The binder covers a patch of Sphingopyxis cyanophycinase made of a helix, the loop that follows it and the start of a strand, with a neighbouring loop at one edge.

Target sequence: MSARPGPLFVIGGHEDKEGGRKILGAIAAELGEGTLVVATIASAKRDGYFEAYCKGFAPLGVGRLVELYLDDRDQAGDPARARMIDQAGGIFFTGGDQSRLMTLIKDTPIDTAVRALHERGGLVAGTSAGASAQGETMLVGGGGEETPRIGDIKLAPGLGLIPDSIIDQHFAERGRIGRLVGAVAHCPRCLGIGIDEDTALRIEAGTARVIGSGGVTIVDASRAIHSNAAGATPAATVSLHGATLHALGEGDRFDLTARIPGAD

Starting nanobody: QVQLQESGGGLVQAGGSLRLSCAASGSTSGINAMGWYRQAPGKQREFVAISIKGTEAYAGSVKGRFTISRDNAKNTVYLQMNSLEPEDTAVYYCNVHTREAEYWGQGTQVTVSA

Modelled complex:
């Protein structure tokens, strides 16, 4: 029968793994007995991420956990690795470098398998780099500077699981509002989504809900009356007029298509 | 309440083997994960191995030398330790998770002599 696409968990980073585990607990509850593929691909080396998530999920009653790591893009073509995802109830993308992640998996059997998992009702989660990768467009460059400049904003394709979106992470903690505004100025049709640490958006059927201890900042430029991104020199300061900003806290909802917030 | 009893520790020569056991008793329904940690004198407690249903994970320092296994009928977890080195000398603690709580054993001493 036709299945609805599964839930997405888009996590701002540093989610609690030792205390209340609110985000991991929500993932475990929705996953049930299904196997979770822990994709550590964004890390340039194996540095204990899989073991950290095994410990994090230990009290939460998950089924089987398996690590998916790739040294290079040729390994993303291996049918055995795609079969891991084909047989899974969910996948969790760990942190690291979203550019590495997408360079290794974009337009490979892994990419196809993740999309198919989502489409058949499977769970997709990702933290930090793994959150950014779920968007249509990734913010991959741009200084941590407070003044966003046209030439400093770098965008690349993501997995495209969330249409018309740019996801940023570690958002409040690293003062990233300026670069998010810059990214949206470069892609005014894209909804800018900044997710704080220990905070997630759970997305299902185009509706997002905030989970966790921080907030989510939305920048919507669909009604903007000016952006200089197309015509300005690289050194120019980003100029964007008439964007709408939403600050969302735990329990708040957001319709990603209509771009309308709601309170719990 | 879950009570944990470790056994199998002792003194062994470098290169030797030991097998640790940890039996869980009491309210053992709902045990989700069973594992092992260790603490050498003057150091912080460190992760060794964990078993979560069909998942096994190991600290990098013991991978390939140690094997965790479970007998669910007996609510017992085992740690087979091969190719032991002096650096493996520690008190080994059993660790068990339920959805409600985390439990620790009293520990069993493993000493690896040169």
């Amino acid at each position: 029968m036709s299945a609805r696409p599964g839930p997405l968990f888009v996590i701002g980073g540093h989610e609690d793994k030792e205390g209340g585990r609110k985000i991991l607990g929500a993932i475990a509850a929705e996953l049930g007995e299904g196997t979770l593929v822990v994709a550590t691909i964004a890390s340039a080396k194996r540095d204990g991420y899989f073991e950290a998530y095994c410990k994090g999920f230990a009290p939460l009653g998950v089924g089987r956990l398996v690590e998916l790591y790739l040294d290079d893009r040729d390994q993303a073509g291996d049918p055995a690795r795609a079969r891991m995802i084909d047989q899974a109830g969910g996948i969790f993308f760990t942190g690291g470098d979203q550019s590495r992640l997408m360079t290794l998996i974009k337009d490979t059997p892994i990419d196809t398998a993740v999309r198919a998992l989502h489409e058949r009702g499977g769970l997709v989660a990702g933290t930090s780099a793994g959150a950014s990768a779920q968007g249509e467009t990734m913010l991959v460059g741009g200084g941590g500077e407070e003044t966003p400049r046209i030439g400093d904003i770098k965008l690349a394709p993501g997995l495209g699981l969330i249409p018309d979106s740019i996801i940023d992470q570690h958002f409040a903690e690293r003062g990233r509002i300026g670069r998010l505004v810059g990214a949206v100025a470069h892609c005014p049709r894209c909804l800018g989504i900044g997710i704080d640490e220990d905070t997630a958006l759970r997305i299902e059927a185009g509706t997002a809900r905030v989970i966790g201890s921080g907030g989510v900042t939305i920048v919507d430029a669909s009604r903007a009356i000016h952006s200089n991104a197309a015509g300005a020199t690289p050194a120019a300061t980003v100029s964007l007029h008439g964007a709408t900003l939403h600050a969302l806290g735990e329990g708040d909802r957001f319709d990603l298509t209509a771009r309308i917030p709601g309170a719990d | 309440q879950v009570q944990l009893q470790e056994s199998g520790g002792g003194l062994v020569q470098a290169g030797g083997s030991l097998r640790l056991s940890c039996a869980a008793s009491g309210s053992t329904s709902g045990i989700n994960a069973m594992g092992w940690y260790r603490q050498a004198p003057g150091k912080q407690r460190e992760f060794v191995a964990i078993s979560i249903k069909g998942t096994e994970a190991y600290a990098g320092s013991v991978k390939g030398r140690f094997t965790i296994s479970r007998d669910n009928a007996k609510n017992t977890v085992y740690l087979q330790m091969n190719s032991l080195e002096p650096e493996d000398t520690a008190v080994y603690y059993c660790n068990v998770h339920t959805r409600e709580a985390e439990y620790w054993g009293q520990g069993t001493q493993v000493t690896v002599s040169a």

Numbering is sequential along each chain, not an antibody scheme. Every structure and binding effect here is computed, not measured. All substitutions are in the binder, and each trial is compared with the baseline, the best design so far.

## Trial 1: positions 53 and 101

In CDR2, K53 forms a salt bridge with target E33, while A101 in CDR3 has no steady contact. If we introduce K to R at position 53 and A to S at position 101, should we expect improvement?

No, a decline is predicted. R53 keeps the bridge and adds packing on target G63, and S101 stays out of contact, so the contacts leave the decline unexplained.

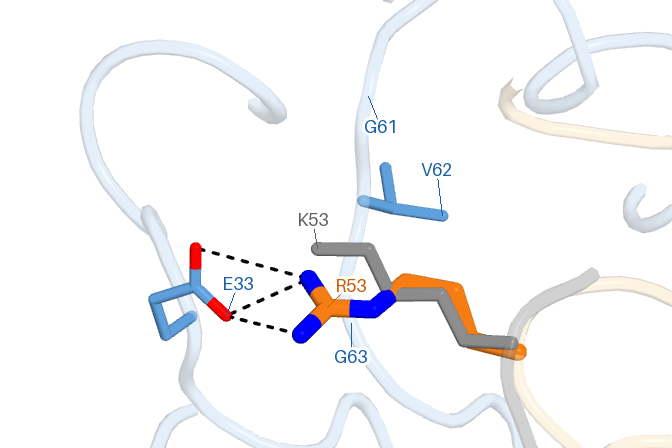
K to R at position 53 near target E33 and G63, with the old side chain gray, the new one orange and target residues blue. In every panel, a dashed line is a polar contact in that particular model; some don't hold up in repeat predictions, and the text doesn't count them.

## Trial 2: positions 52 and 99

I52 packs on target C54 and A58, and R99 grazes target P59, L60 and G61. Does I to N at position 52, with R to V at position 99, weaken predicted binding?

Yes, greatly, and no reliable pose emerges. A polar amide probably suits the nonpolar helix patch poorly, though either substitution could be responsible.

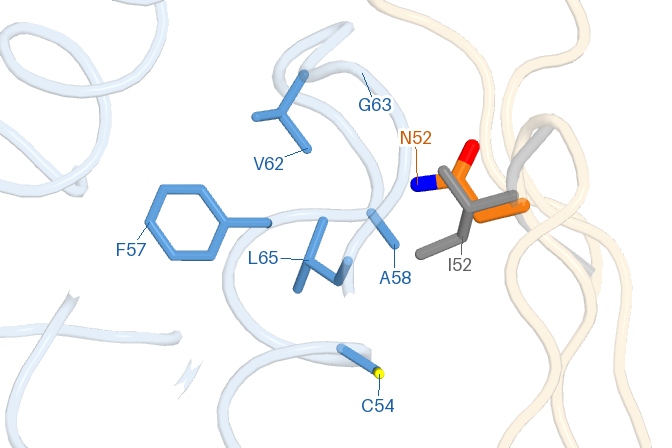
I to N at position 52 near target C54 and A58.

## Trial 3: positions 52 and 53

I52 rests on target C54 and A58, and K53 pairs with target E33. Take I to L at position 52 and K to R at position 53: does variant or baseline bind more tightly?

The variant, by prediction, and it becomes the baseline. L52 keeps both helix contacts. R53 trades the salt bridge for packing on target G63 and a hydrogen bond to the backbone of target G61. The pair may fit the helix and loop better, but this trial cannot divide the credit.

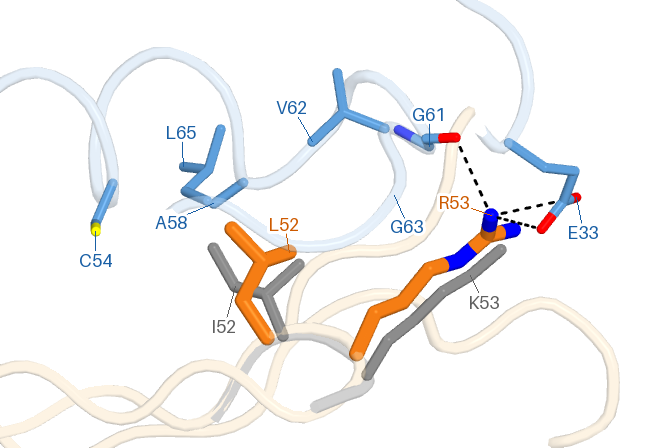
I to L at position 52 and K to R at position 53 near target E33, C54, A58, G61 and G63.

## Trial 4: positions 55 and 57

In CDR2, T55 packs on target F50 and L65 and hydrogen-bonds to the latter's backbone. A57 touches target E51 and C54. Should we expect a gain from T to Y at position 55 and A to I at position 57?

No, expect a steep decline, with no dependable pose. Both side chains grow, which may crowd a close fit.

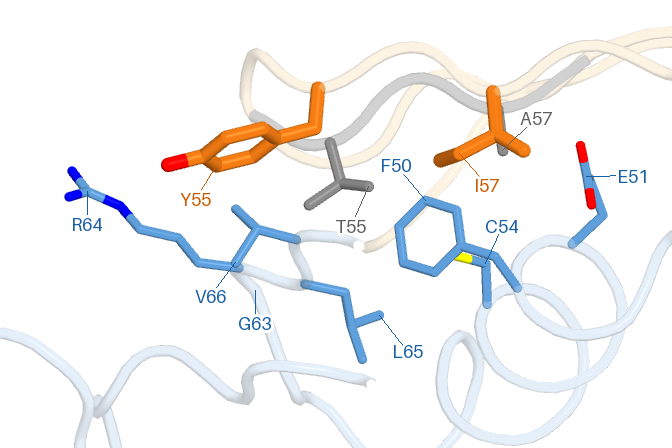
T to Y at position 55 and A to I at position 57 near target F50, E51, C54 and L65.

## Trial 5: position 57

The methyl group of A57 lies by target E51 and C54. Does A to G at position 57 weaken binding?

Yes, sharply in the prediction, which finds no convincing pose. Glycine removes the methyl and loosens the backbone, and either could matter.

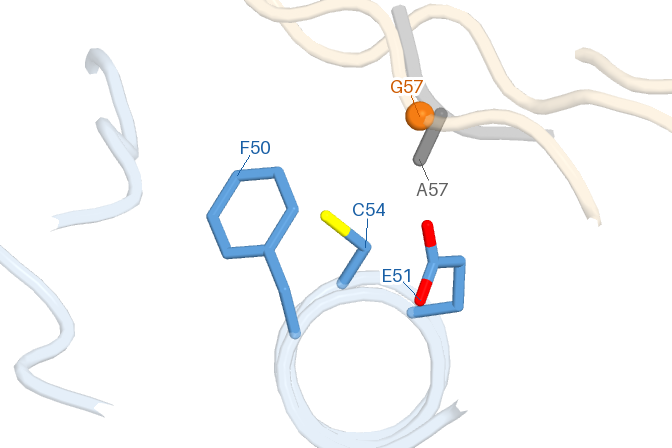
A to G at position 57 near target F50, E51 and C54.

## Trial 6: positions 56 and 58

In CDR2, E56 has no lasting contact, and Y58 only brushes target E51. With E to A at position 56 and Y to Q at position 58, is variant or baseline the tighter binder?

The variant is predicted to be, and both substitutions carry forward. Neither gains a contact, but binder I50 now packs on target C54, while binder A57 leaves target E51. The benefit may be indirect, through a reseating of CDR2.

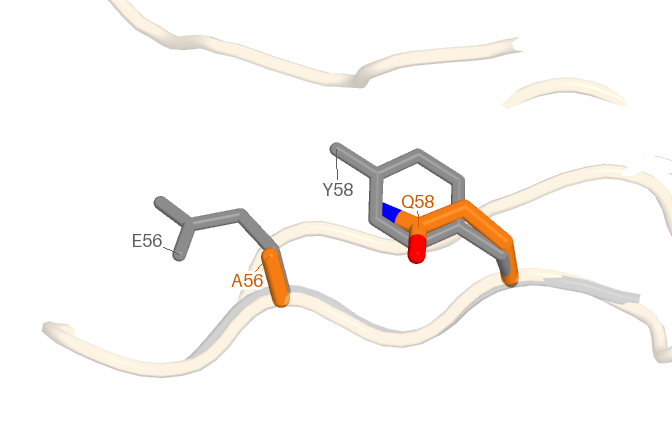
E to A at position 56 and Y to Q at position 58, with no target residue close enough to draw.

## Trial 7: positions 32 and 57

In CDR1, N32 hydrogen-bonds to the backbone of target P59 and packs on target G61. A57 now touches target F50 and C54. Would N to I at position 32 and A to N at position 57 improve the binder?

No, a large decline is predicted, and the pose is uncertain. Isoleucine's side chain cannot hydrogen-bond, and asparagine may be too large at 57. Either could explain it.

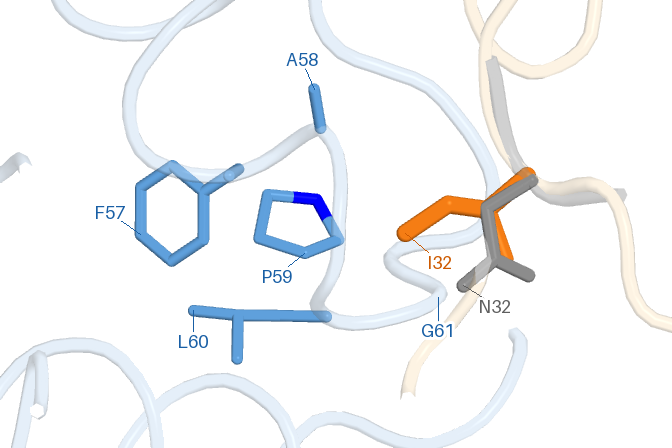
N to I at position 32, laid onto the earlier pose near target P59 and G61.

## Trial 8: position 32

N32 meets the target loop at P59 and G61. Does N to Y at position 32 weaken predicted binding?

Yes, severely, leaving no trustworthy pose. Tyrosine can hydrogen-bond, but it is probably too long to replace the short amide.

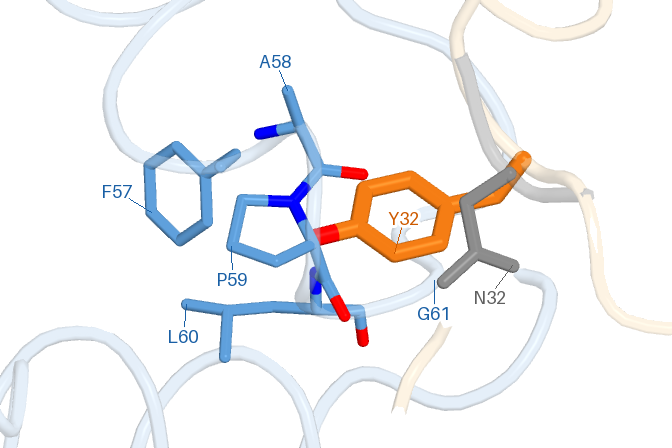
N to Y at position 32, laid onto the earlier pose near target P59 and G61.

## Trial 9: positions 33 and 97

Binder A33 in CDR1 and H97 in CDR3 both pack on target A58, and H97 also touches target P59. Given A to N at position 33 and H to L at position 97, which binds more tightly, variant or baseline?

The baseline, by a wide predicted margin. The variant has no reliable pose, perhaps because the shared fit around target A58 is disturbed.

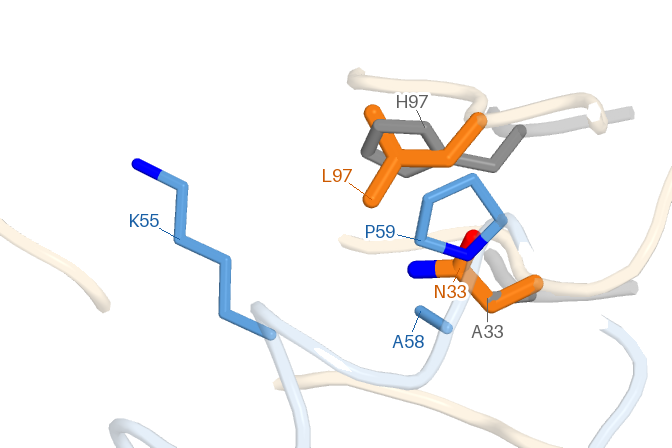
A to N at position 33 and H to L at position 97 near target K55, A58 and P59.

## Trial 10: positions 97 and 98

H97 lies on target A58 and P59, and T98 skims that proline. Should H to L at position 97 and T to V at position 98 bring improvement?

No, expect a large decline. L97 keeps both contacts, while V98 has no steady one. Binder L52 and T55 gain contacts with target G63, and binder A57 with target E51, but binder A33 and I50 lose their helix packing. The binder seems to shift into a poorer fit.

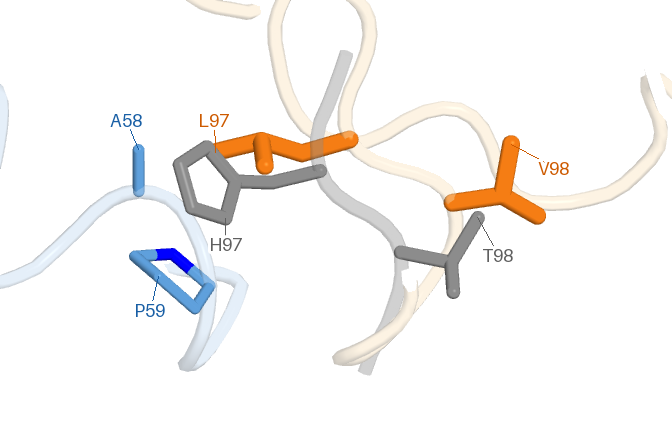
H to L at position 97 and T to V at position 98 near target A58 and P59.

## Trial 11: position 55

T55 packs on target L65 and hydrogen-bonds to its backbone. Does T to I at position 55 weaken binding?

Yes, heavily in the model, with no settled pose. Isoleucine keeps the branching but adds bulk and drops the hydroxyl, suggesting that the strand favors a small hydrogen-bonding partner.

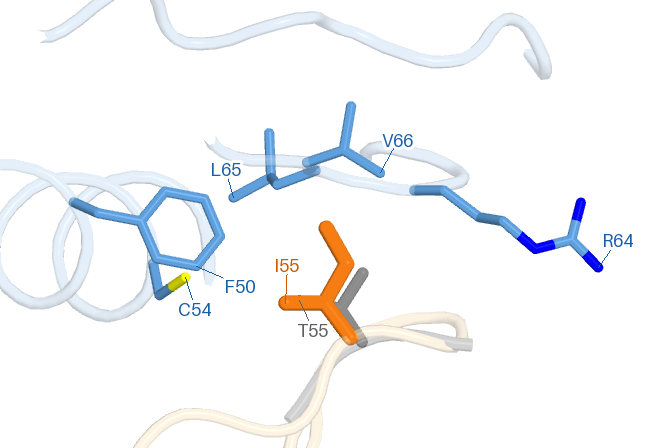
T to I at position 55, laid onto the earlier pose near target F50 and L65.

## Trial 12: position 54

G54 in CDR2 makes only glancing contact with target R64. After G to Y at position 54, does variant or baseline bind more tightly?

The variant is predicted to, and becomes the baseline. Y54 packs on target G63 and R64, and its backbone hydrogen-bonds to that of G63. The ring probably covers surface that glycine leaves bare.

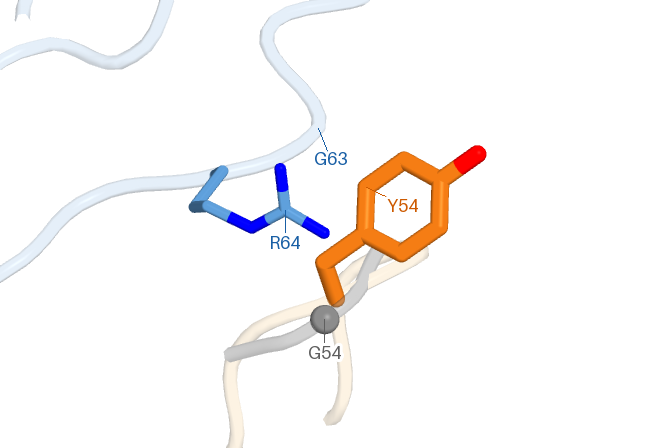
G to Y at position 54 near target G63 and R64.

## Trial 13: position 54

Y54 has that packing on target G63 and R64, plus the backbone bond. If we introduce Y to S at position 54, should we expect improvement?

No, expect a decline. S54 keeps the backbone bond and adds another hydrogen bond to target G63, but loses the packing. The ring's coverage appears to be worth more.

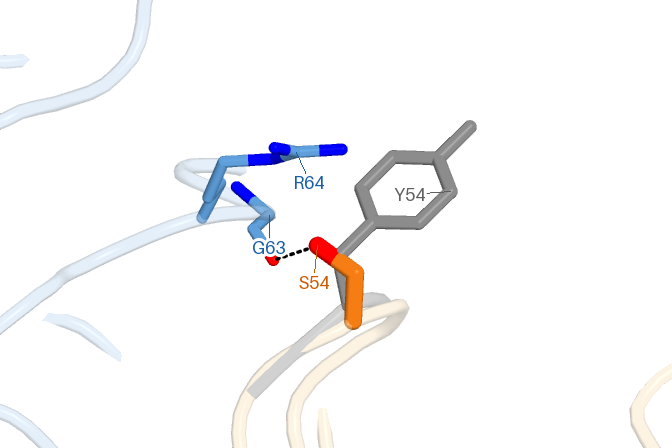
Y to S at position 54 near target G63 and R64.

## Trial 14: position 33

Binder A33 sits against target A58. Does A to M at position 33 weaken predicted binding?

Yes, substantially. M33 still touches target A58, but binder H97 no longer does. The longer side chain probably displaces its neighbour.

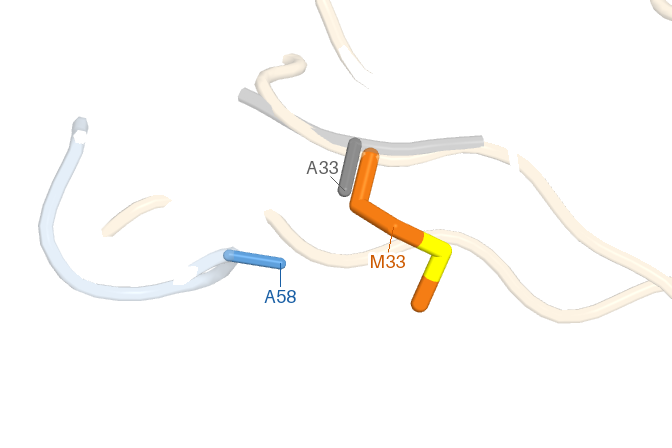
A to M at position 33 near target A58.

## Trial 15: position 52

L52 now packs only on target A58. With L to I at position 52, which binds more tightly, variant or baseline?

The baseline, by far, in the prediction. I52 touches target C54 and A58, and binder A57 gains target F50. However, binder I50 loses target C54, and binder K63 nears the like-charged target R46. Branching closer to the backbone may seat CDR2 less well.

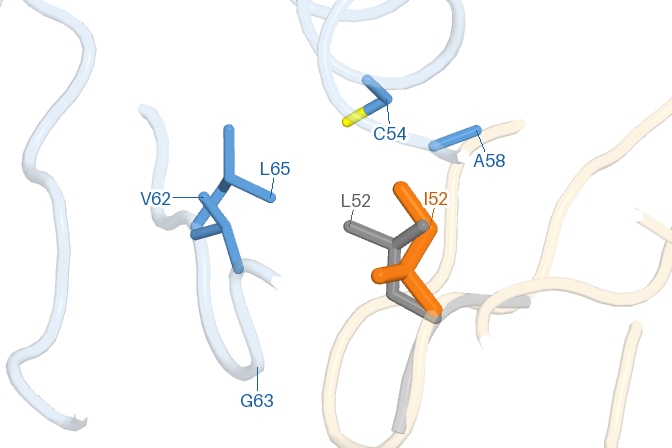
L to I at position 52 near target C54 and A58.

## What this target wants

The best design comes from trial 12 and carries L52, R53, Y54, A56 and Q58. It is predicted to bind far better than the start, with a confidently modelled interface.

Final sequence: QVQLQESGGGLVQAGGSLRLSCAASGSTSGINAMGWYRQAPGKQREFVAISLRYTAAQAGSVKGRFTISRDNAKNTVYLQMNSLEPEDTAVYYCNVHTREAEYWGQGTQVTVSA

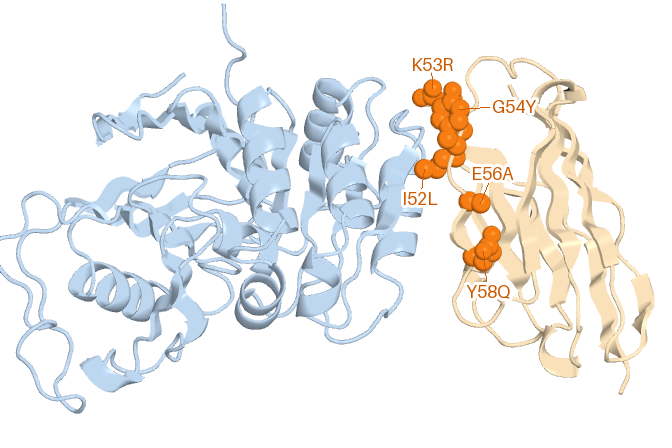
The final complex, with the target pale blue, the binder pale orange and side chains that differ from the start as orange spheres.

Against the target helix, the predictions favor close, mostly nonpolar packing: alanine at binder positions 33 and 57, leucine over isoleucine at 52, and retained F47, I50 and H97. Binder K63 adds a salt bridge to target E51, although 47, 50 and 63 are never varied.

Along the loop and strand, they favor hydrogen bonds to the target's backbone, made by binder N32, R53, Y54, T55 and R99. In this design R53 also pairs with target E33. Added bulk helps at binder position 54, where tyrosine covers target G63 and R64.

The predictions argue against larger side chains at binder positions 32, 33 and 55, and against glycine at 57. Larger residues at 57, asparagine at 52 and leucine at 97 also look unfavorable, though each appears only alongside another substitution.